Fitting a minibinder to a sugar kinase from Desulfosarcina

An exposed strand edge poses a double chemical problem: its backbone needs hydrogen-bond partners, while the greasy side chains around it need cover from water. The site here, on a PfkB family carbohydrate kinase from Desulfosarcina, presents such an edge between helices, with charged residues around the rim.

The target sequence is: MKESQLQTESEILGFCEQIHSRGISYVLVSRGKAGLLLSSVEQRIKAVAPPVEVDSTVGAGDSVVGGFVLGHSRGKDLADCMRLACAAGTATAQTPGTGLCHRADVEAILPRVDLSKV

The 92-residue binder starts as: LPKYLLVIRKDIKKYTEKEAFKLARRYNRKFYQKIKKIKTKSKKPKKEIREVIKELYEEAKENNEPLVIEQSKGDRELANLIEKILLEVIKQ

Folding the sequences together gives this model.
């Protein structure tokens, strides 16, 4: 009997490994306040934003995606892509209403993103 | 529970800043519209959701784009179904 439970970090990583075995290079998972988790066959990276006053989480996921793919498009390594994704999502979360992140806010948050290896 | 799953093939295309920040919204709009109709009107919702995810994955693969799945509104049952379907659809 098999039951899907992607609640813990270990369960999420197990799912990612199955996806990698099917030829997928990267899986990026947003866990809300727990931050971002990137999995690849060679490395796993967590990104956690500094505490901010959250106004609205609307669009935060859009900004996470945008930050990651923009970093990738600019040739950044995975750690820098994760930092940009996390900072962009955080900047959007502190932005009033349904507005997306502002460049100045992203740049201010970037150095404060805590990266760690899993 | 994950809120977003981003599945990235190695050879995705490059995006301008403007395009990058609109990517997720484009995928989410298609996904939500189809899923909403399925949940309210379908007699076989799991099968139809599977076909939607397969279509989105094949489109992303054809266009060298990441596949973006947003699991909004806290629908845990849908989230578990999506994850199971992804393992079925993404096969070599």
């Amino acid at each position: 009997m098999k039951e899907s439970q992607l609640q813990t970090e270990s369960e999420i990583l197990g799912f990612c490994e199955q996806i990698h075995s099917r030829g997928i290079s990267y899986v990026l998972v947003s866990r809300g306040k727990a931050g971002l988790l990137l999995s690849s066959v060679e490395q796993r990276i967590k990104a956690v934003a500094p505490p901010v006053e959250v106004d609205s989480t609307v669009g935060a996921g859009d900004s996470v995606v945008g930050g990651f793919v923009l970093g990738h498009s600019r040739g950044k390594d995975l750690a820098d892509c994760m930092r940009l994704a996390c900072a962009a999502g955080t900047a959007t979360a502190q932005t009033p209403g349904t507005g997306l992140c502002h460049r100045a806010d992203v740049e201010a948050i970037l150095p404060r993103v805590d990266l760690s290896k899993v | 529970l994950p809120k977003y799953l981003l599945v990235i093939r190695k050879d995705i295309k490059k995006y301008t800043e403007k395009e990058a920040f609109k990517l997720a919204r484009r995928y989410n709009r298609k996904f939500y519209q189809k899923i909403k109709k399925i949940k309210t009107k379908s007699k076989k919702p799991k099968k139809e959701i599977r076909e939607v995810i397969k279509e989105l994955y094949e489109e992303a693969k054809e266009n060298n784009e990441p596949l973006v799945i947003e699991q909004s509104k806290g629908d845990r049952e849908l989230a578990n179904l999506i994850e199971k379907i992804l393992l079925e659809v993404i096969k070599q």

The binder pairs its first strand with the target's S25 to S30 and lays its first and third helices on either side. All structures and binding effects here are predicted by a model rather than measured. Each round alters the working design, the best so far, and every change is to the binder.

Round 1 makes R76->M in the third helix, where the arginine only grazes the target's Q7. The model suggests that affinity stays about where it was. Methionine settles against the target's Q5, but this peripheral contact seems to count for little, and the change is dropped.

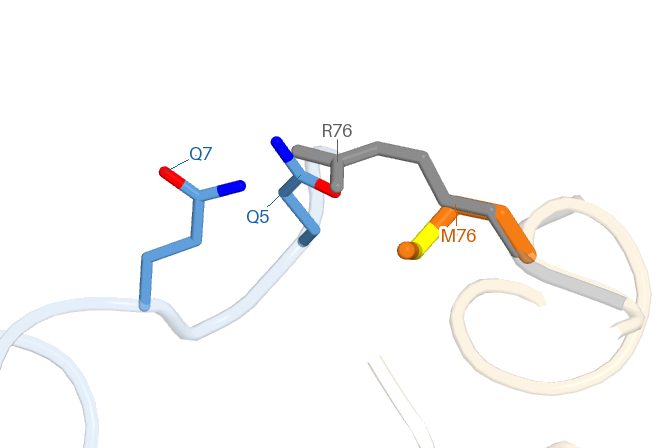
R76->M near target Q5 and Q7, with the old side chain gray, the new one orange and target residues blue. Each close-up shows one of several predicted models, with close polar atoms joined by dashes; only those that persist from model to model count as bonds in the text.

Round 2 tries L6->R in the first strand. This leucine forms a backbone hydrogen bond with the target's L28 and packs against L28 and V65. The predicted effect is strongly unfavorable. The binder shifts, the arginine reaches the backbone of target G61, and the strand bonds to target L28 and S30 are lost. A charge probably fits poorly in this greasy spot.

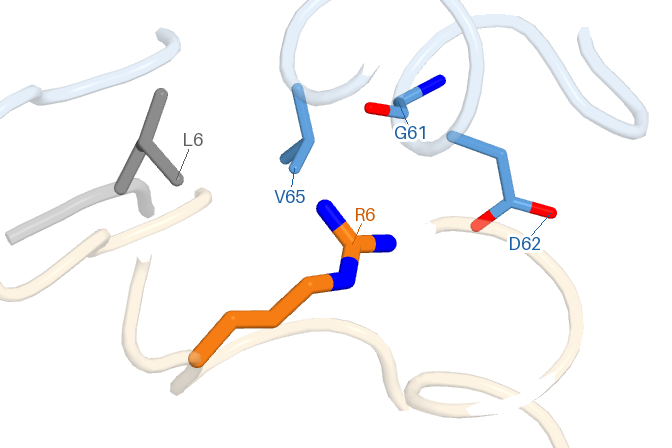
L6->R with target G61, D62 and V65, the old binder overlaid on the new pose.

Round 3 makes Y15->K in the loop before the first helix, where tyrosine rests on the target's V69 and bonds through its backbone to S73. Honestly, the mutant looks like a step backward in the model. Lysine keeps both contacts, though the binder's distant P2 and K3 lose theirs. A ring may cover the valine better than a flexible, charged chain does.

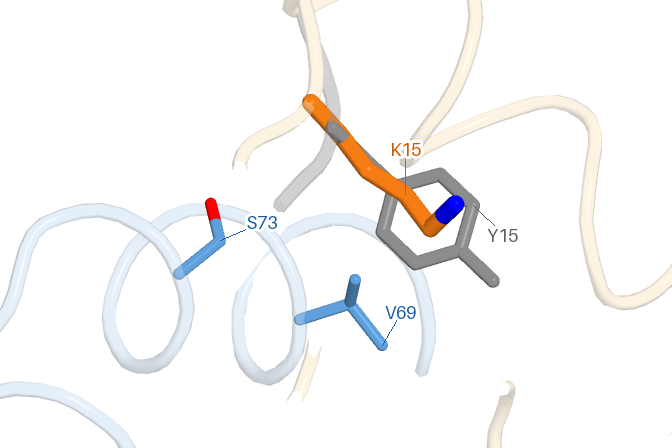
Y15->K beside target V69 and S73.

Round 4 pairs K10->R with A20->L. The loop lysine's backbone bonds to the target's S25, and the first-helix alanine sits against G66 and L70. With these changes, the predicted interaction is severely undermined. The model finds no placement it trusts. Glycine lets a neighboring helix approach closely, so leucine may be too bulky here, although the pair cannot be separated.

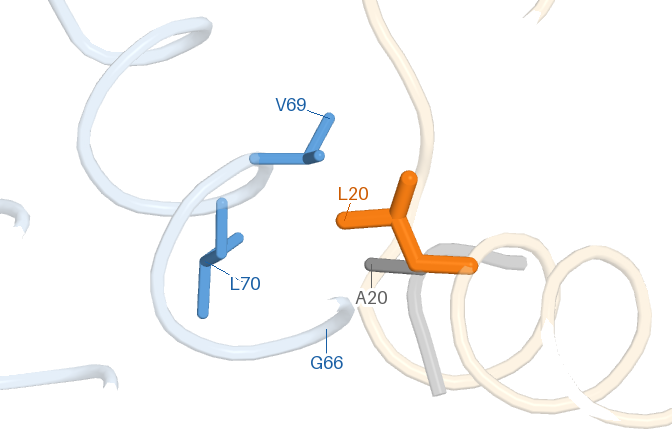
A20->L with target G66, V69 and L70.

Round 5 combines V7->I, at a strand valine touching the target's I24, with K91->E, at a tail lysine that just brushes R22. The model puts affinity roughly level with the working design. Isoleucine still touches I24, and glutamate forms no salt bridge with R22. With the contacts essentially unchanged, neither is kept.

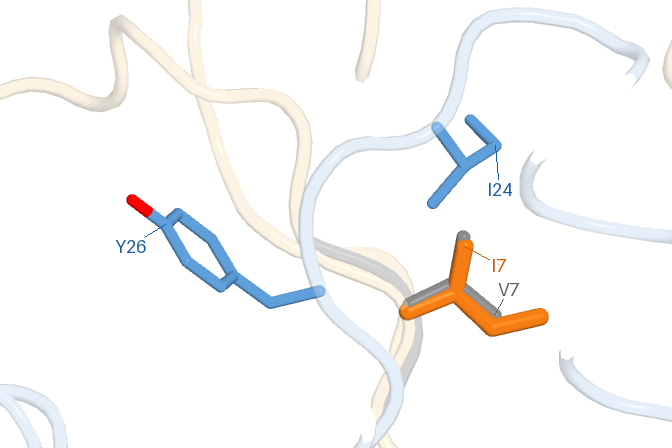
V7->I near target I24 and Y26.

Round 6 takes V7->I again, at the contact with target I24, and adds R9->W at a loop arginine that skims I24 and S25. The prediction is unfavorable. The strand slips along its partner: I7 now pairs with target L28, while W9 packs against Y26, L28, F68 and V69. The tryptophan may be drawing the strand out of register to bury its ring, so fresh contacts need not mean a better fit.

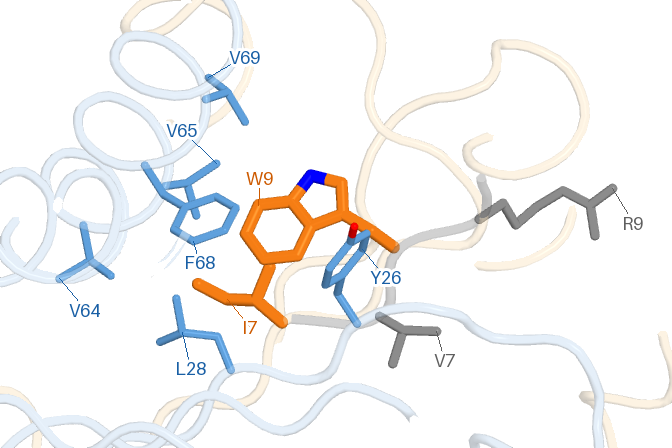
R9->W and V7->I with target Y26, L28, V65, F68 and V69, the old binder overlaid on the new pose.

Round 7 makes L23->V and I82->V. The first-helix leucine covers the target's V65 and V69, while the third-helix isoleucine has no lasting target contact. In the model, this looks like a wash. V23 reaches only V65, and the binder's R25 loses its salt bridge to target D62, suggesting that neither lost contact is essential. The working design stands.

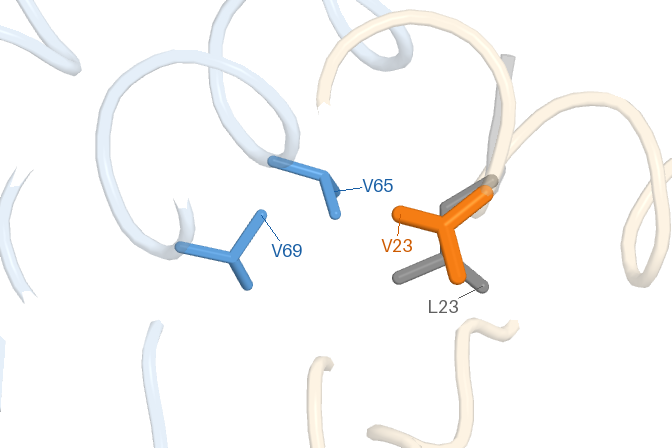
L23->V beside target V65 and V69.

Round 8 tries L6->K, at the leucine that pairs with target L28 and leans on V65. Due to this change, the modelled interaction is badly weakened. The binder moves, lysine finds no stable partner, and the strand bond to target S30 disappears. As with arginine, the cost of burying a charge is the likely cause.

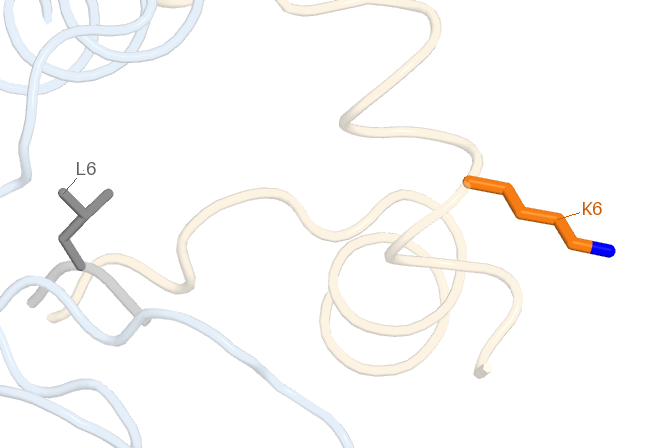
L6->K with the old binder overlaid on the new pose and no target residue near enough to draw.

Round 9 couples A20->L, facing the target's G66 and L70, with I90->F, at a tail isoleucine nestled among I19, R22 and I24. The model suggests far lower affinity. Again it cannot place the binder reliably. Both pairs containing A20->L behave this way, which points toward crowding at position 20 without clearing the phenylalanine.

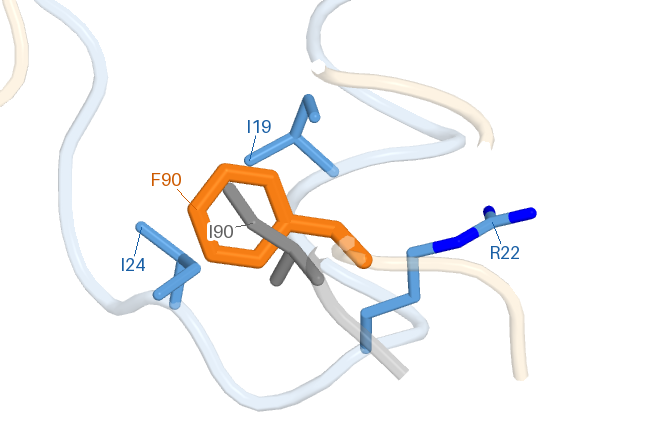
I90->F with target I19, R22 and I24, the variant overlaid on the earlier design's pose.

Round 10 makes R9->N alone, where the arginine lightly touches the target's I24 and S25. No real effect is predicted. Asparagine is just as loosely engaged, so the charge here appears dispensable. The change is set aside.

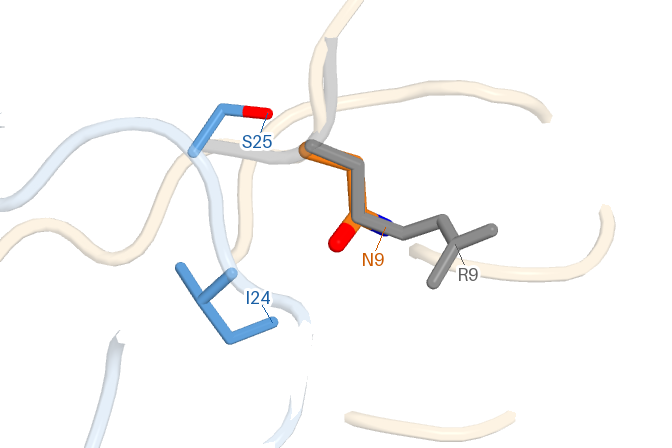
R9->N near target I24 and S25.

Round 11 brings E83->V and L86->G to the third helix. Both original residues lie against the target's F15, and the glutamate also touches the target's L6. The computed result looks like a step backward. Neither replacement holds a target contact, and the binder's P2 and K3 let go too. Shorter side chains probably leave the target's ring uncovered, and glycine may also loosen the helix.

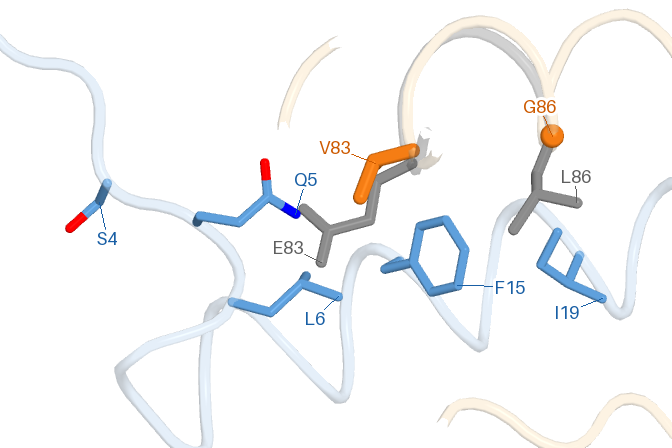
E83->V and L86->G with target L6, F15 and I19.

Round 12 makes Y4->I and I90->V. The strand tyrosine packs against and hydrogen-bonds to the target's S30 and G61, while the isoleucine touches I19, R22 and I24. The predicted interaction comes through at about the same strength. I4 now meets target F15, the binder's L5 pairs with target L28, and V90 retains only I24. New contacts may offset the lost ones, and neither change is adopted.

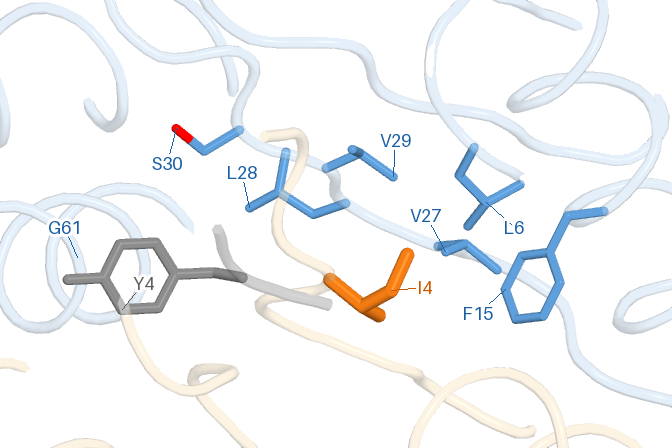
Y4->I with target F15, L28, S30 and G61.

Round 13 tries Y4->M, at that same contact with target S30 and G61, along with T16->P, at a loop threonine that grazes L70. The model leaves affinity about where it was. Methionine keeps the backbone bond to S30 and reaches target V64 and V65, while proline makes no consistent contact. Position 4 evidently can do without a ring, but the working design stays.

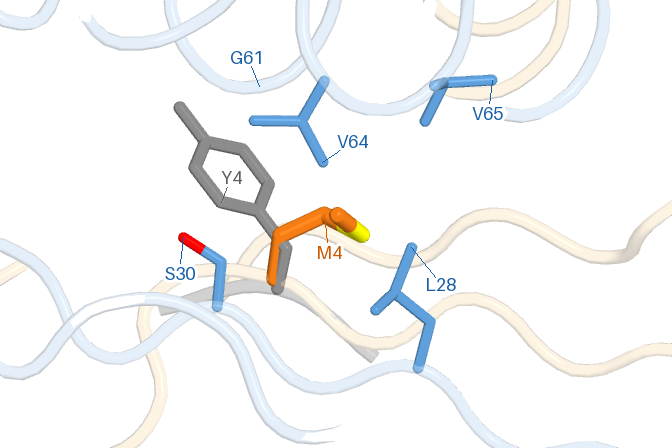
Y4->M with target S30, G61, V64 and V65.

Round 14 joins K10->E, at the backbone bond to target S25, with A20->T, against G66 and L70. The pair is predicted to be unfavorable. E10 keeps its bond and T20 adds target V69, but the binder's F21 loses target A88 and its L23 loses V69. A branched side chain may prop the helix away, consistent with the leucine results, though the charge reversal could contribute.

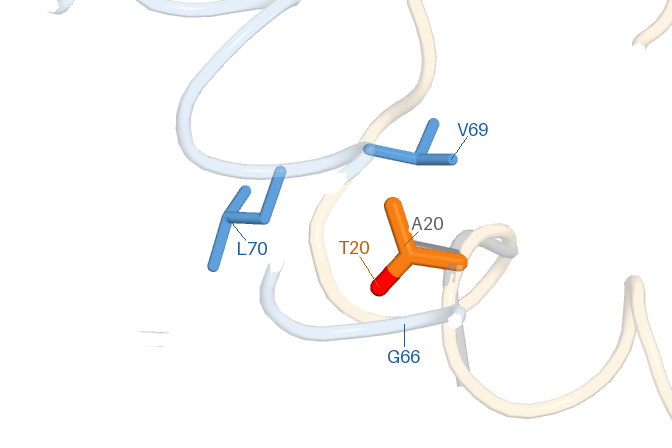
A20->T against target G66, V69 and L70.

Round 15 makes L6->W, replacing the leucine on target L28 and V65. Honestly, the modelled mutant looks no better or worse. Tryptophan preserves the pairing with L28 and spreads onto target V29, S30, G61 and V64, while the binder's I8 loses its bond to S25. This spot seems to accept bulk that is uncharged and greasy, without rewarding it. Leucine stays.

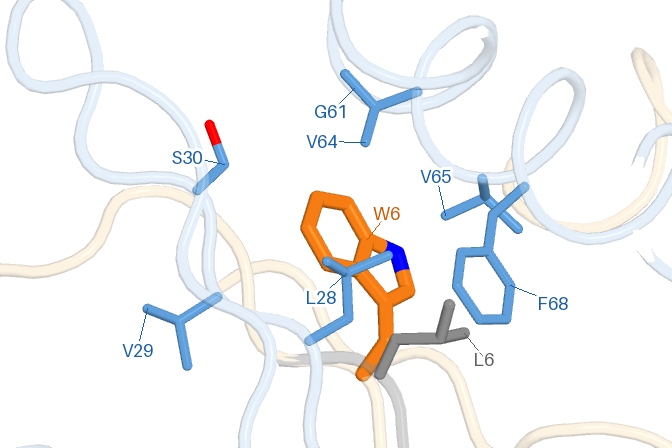
L6->W among target L28, V29, S30, G61, V64 and V65.

Round 16 combines Y15->F, at the contact with target V69 and S73, with E70->N, at a second-strand glutamate that has no regular target partner. Due to these changes, the predicted interaction is reinforced, and both enter the working design. F15 keeps the tyrosine's contacts, N70 gains none, and the binder's L23 and R25 lose target V69 and D62, respectively. The contacts do not explain the gain, and neither change can take sole credit.

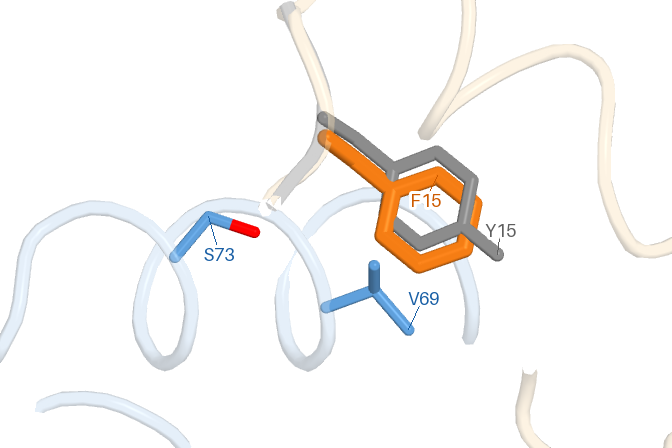
Y15->F beside target V69 and S73.

Round 17 makes V7->I by itself, where the valine touches target I24. The model suggests higher affinity than before, and the change is carried forward. Isoleucine now reaches target I19 and V27 as well, so its extra carbon probably fills a hydrophobic gap. It showed no such reach in round 5, so the benefit may depend on the surrounding sequence.

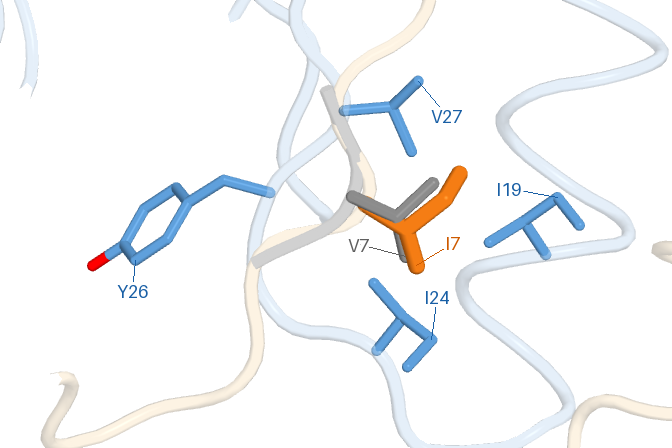
V7->I with target I19, I24 and V27.

Round 18 makes L6->I and I7->G, at the neighbors that pack on the target's L28 and V65 and on its I19, I24 and V27, respectively. The predicted effect is unfavorable. Both replacements merely skim the target, the backbone bond to L28 goes, and the binder's Y57 loses a contact with target I24. Glycine removes a side chain and makes a strand floppier, which could account for this, but L6->I may share the blame.

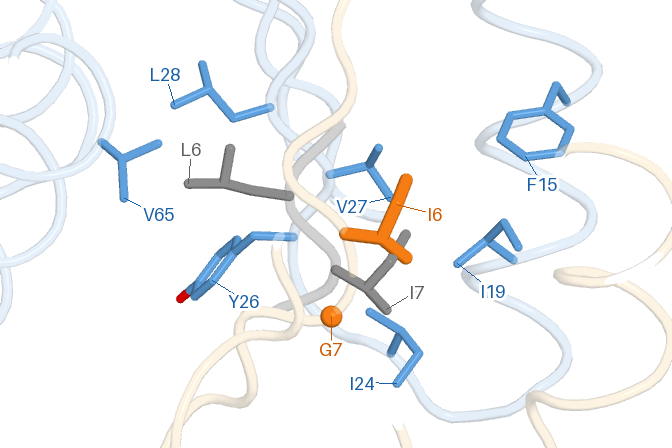
L6->I and I7->G with target I19, I24, V27, L28 and V65.

The best design overall comes from round 17, carrying V7->I, Y15->F and E70->N. It is predicted to bind better than the start, and the model is confident in its interface.

Its sequence is: LPKYLLIIRKDIKKFTEKEAFKLARRYNRKFYQKIKKIKTKSKKPKKEIREVIKELYEEAKENNEPLVINQSKGDRELANLIEKILLEVIKQ

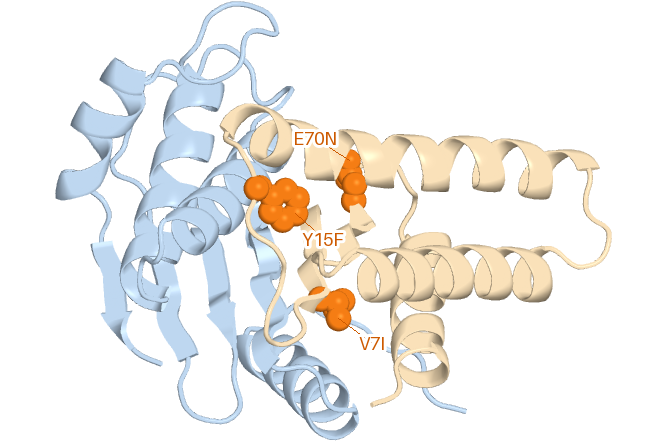
The final complex, with the target pale blue, the binder pale orange and side chains that differ from the start as orange spheres.

For this target, the predictions favor a binder strand paired in register with the target's S25 to S30 and lined with hydrophobic side chains. Binder position 6 suits leucine and tolerates tryptophan over target L28 and V65, while position 7 does best with isoleucine against target I19, I24 and V27. Position 15 prefers an aromatic ring to lysine on target V69. Position 20 appears to need something as small as alanine opposite target G66, and positions 83 and 86, taken together, need enough length to cover target F15. The binder's I8 and F21 packing and its E17 salt bridges to target R74 and R103 persist in the best design, though no round changes those residues.

The predictions argue most strongly against positive charge at binder position 6 and, from paired changes only, against bulk at 20. Paired changes also caution against glycine at 7 or 86 and tryptophan at 9. Positions 4, 23, 76 and 91 look more forgiving.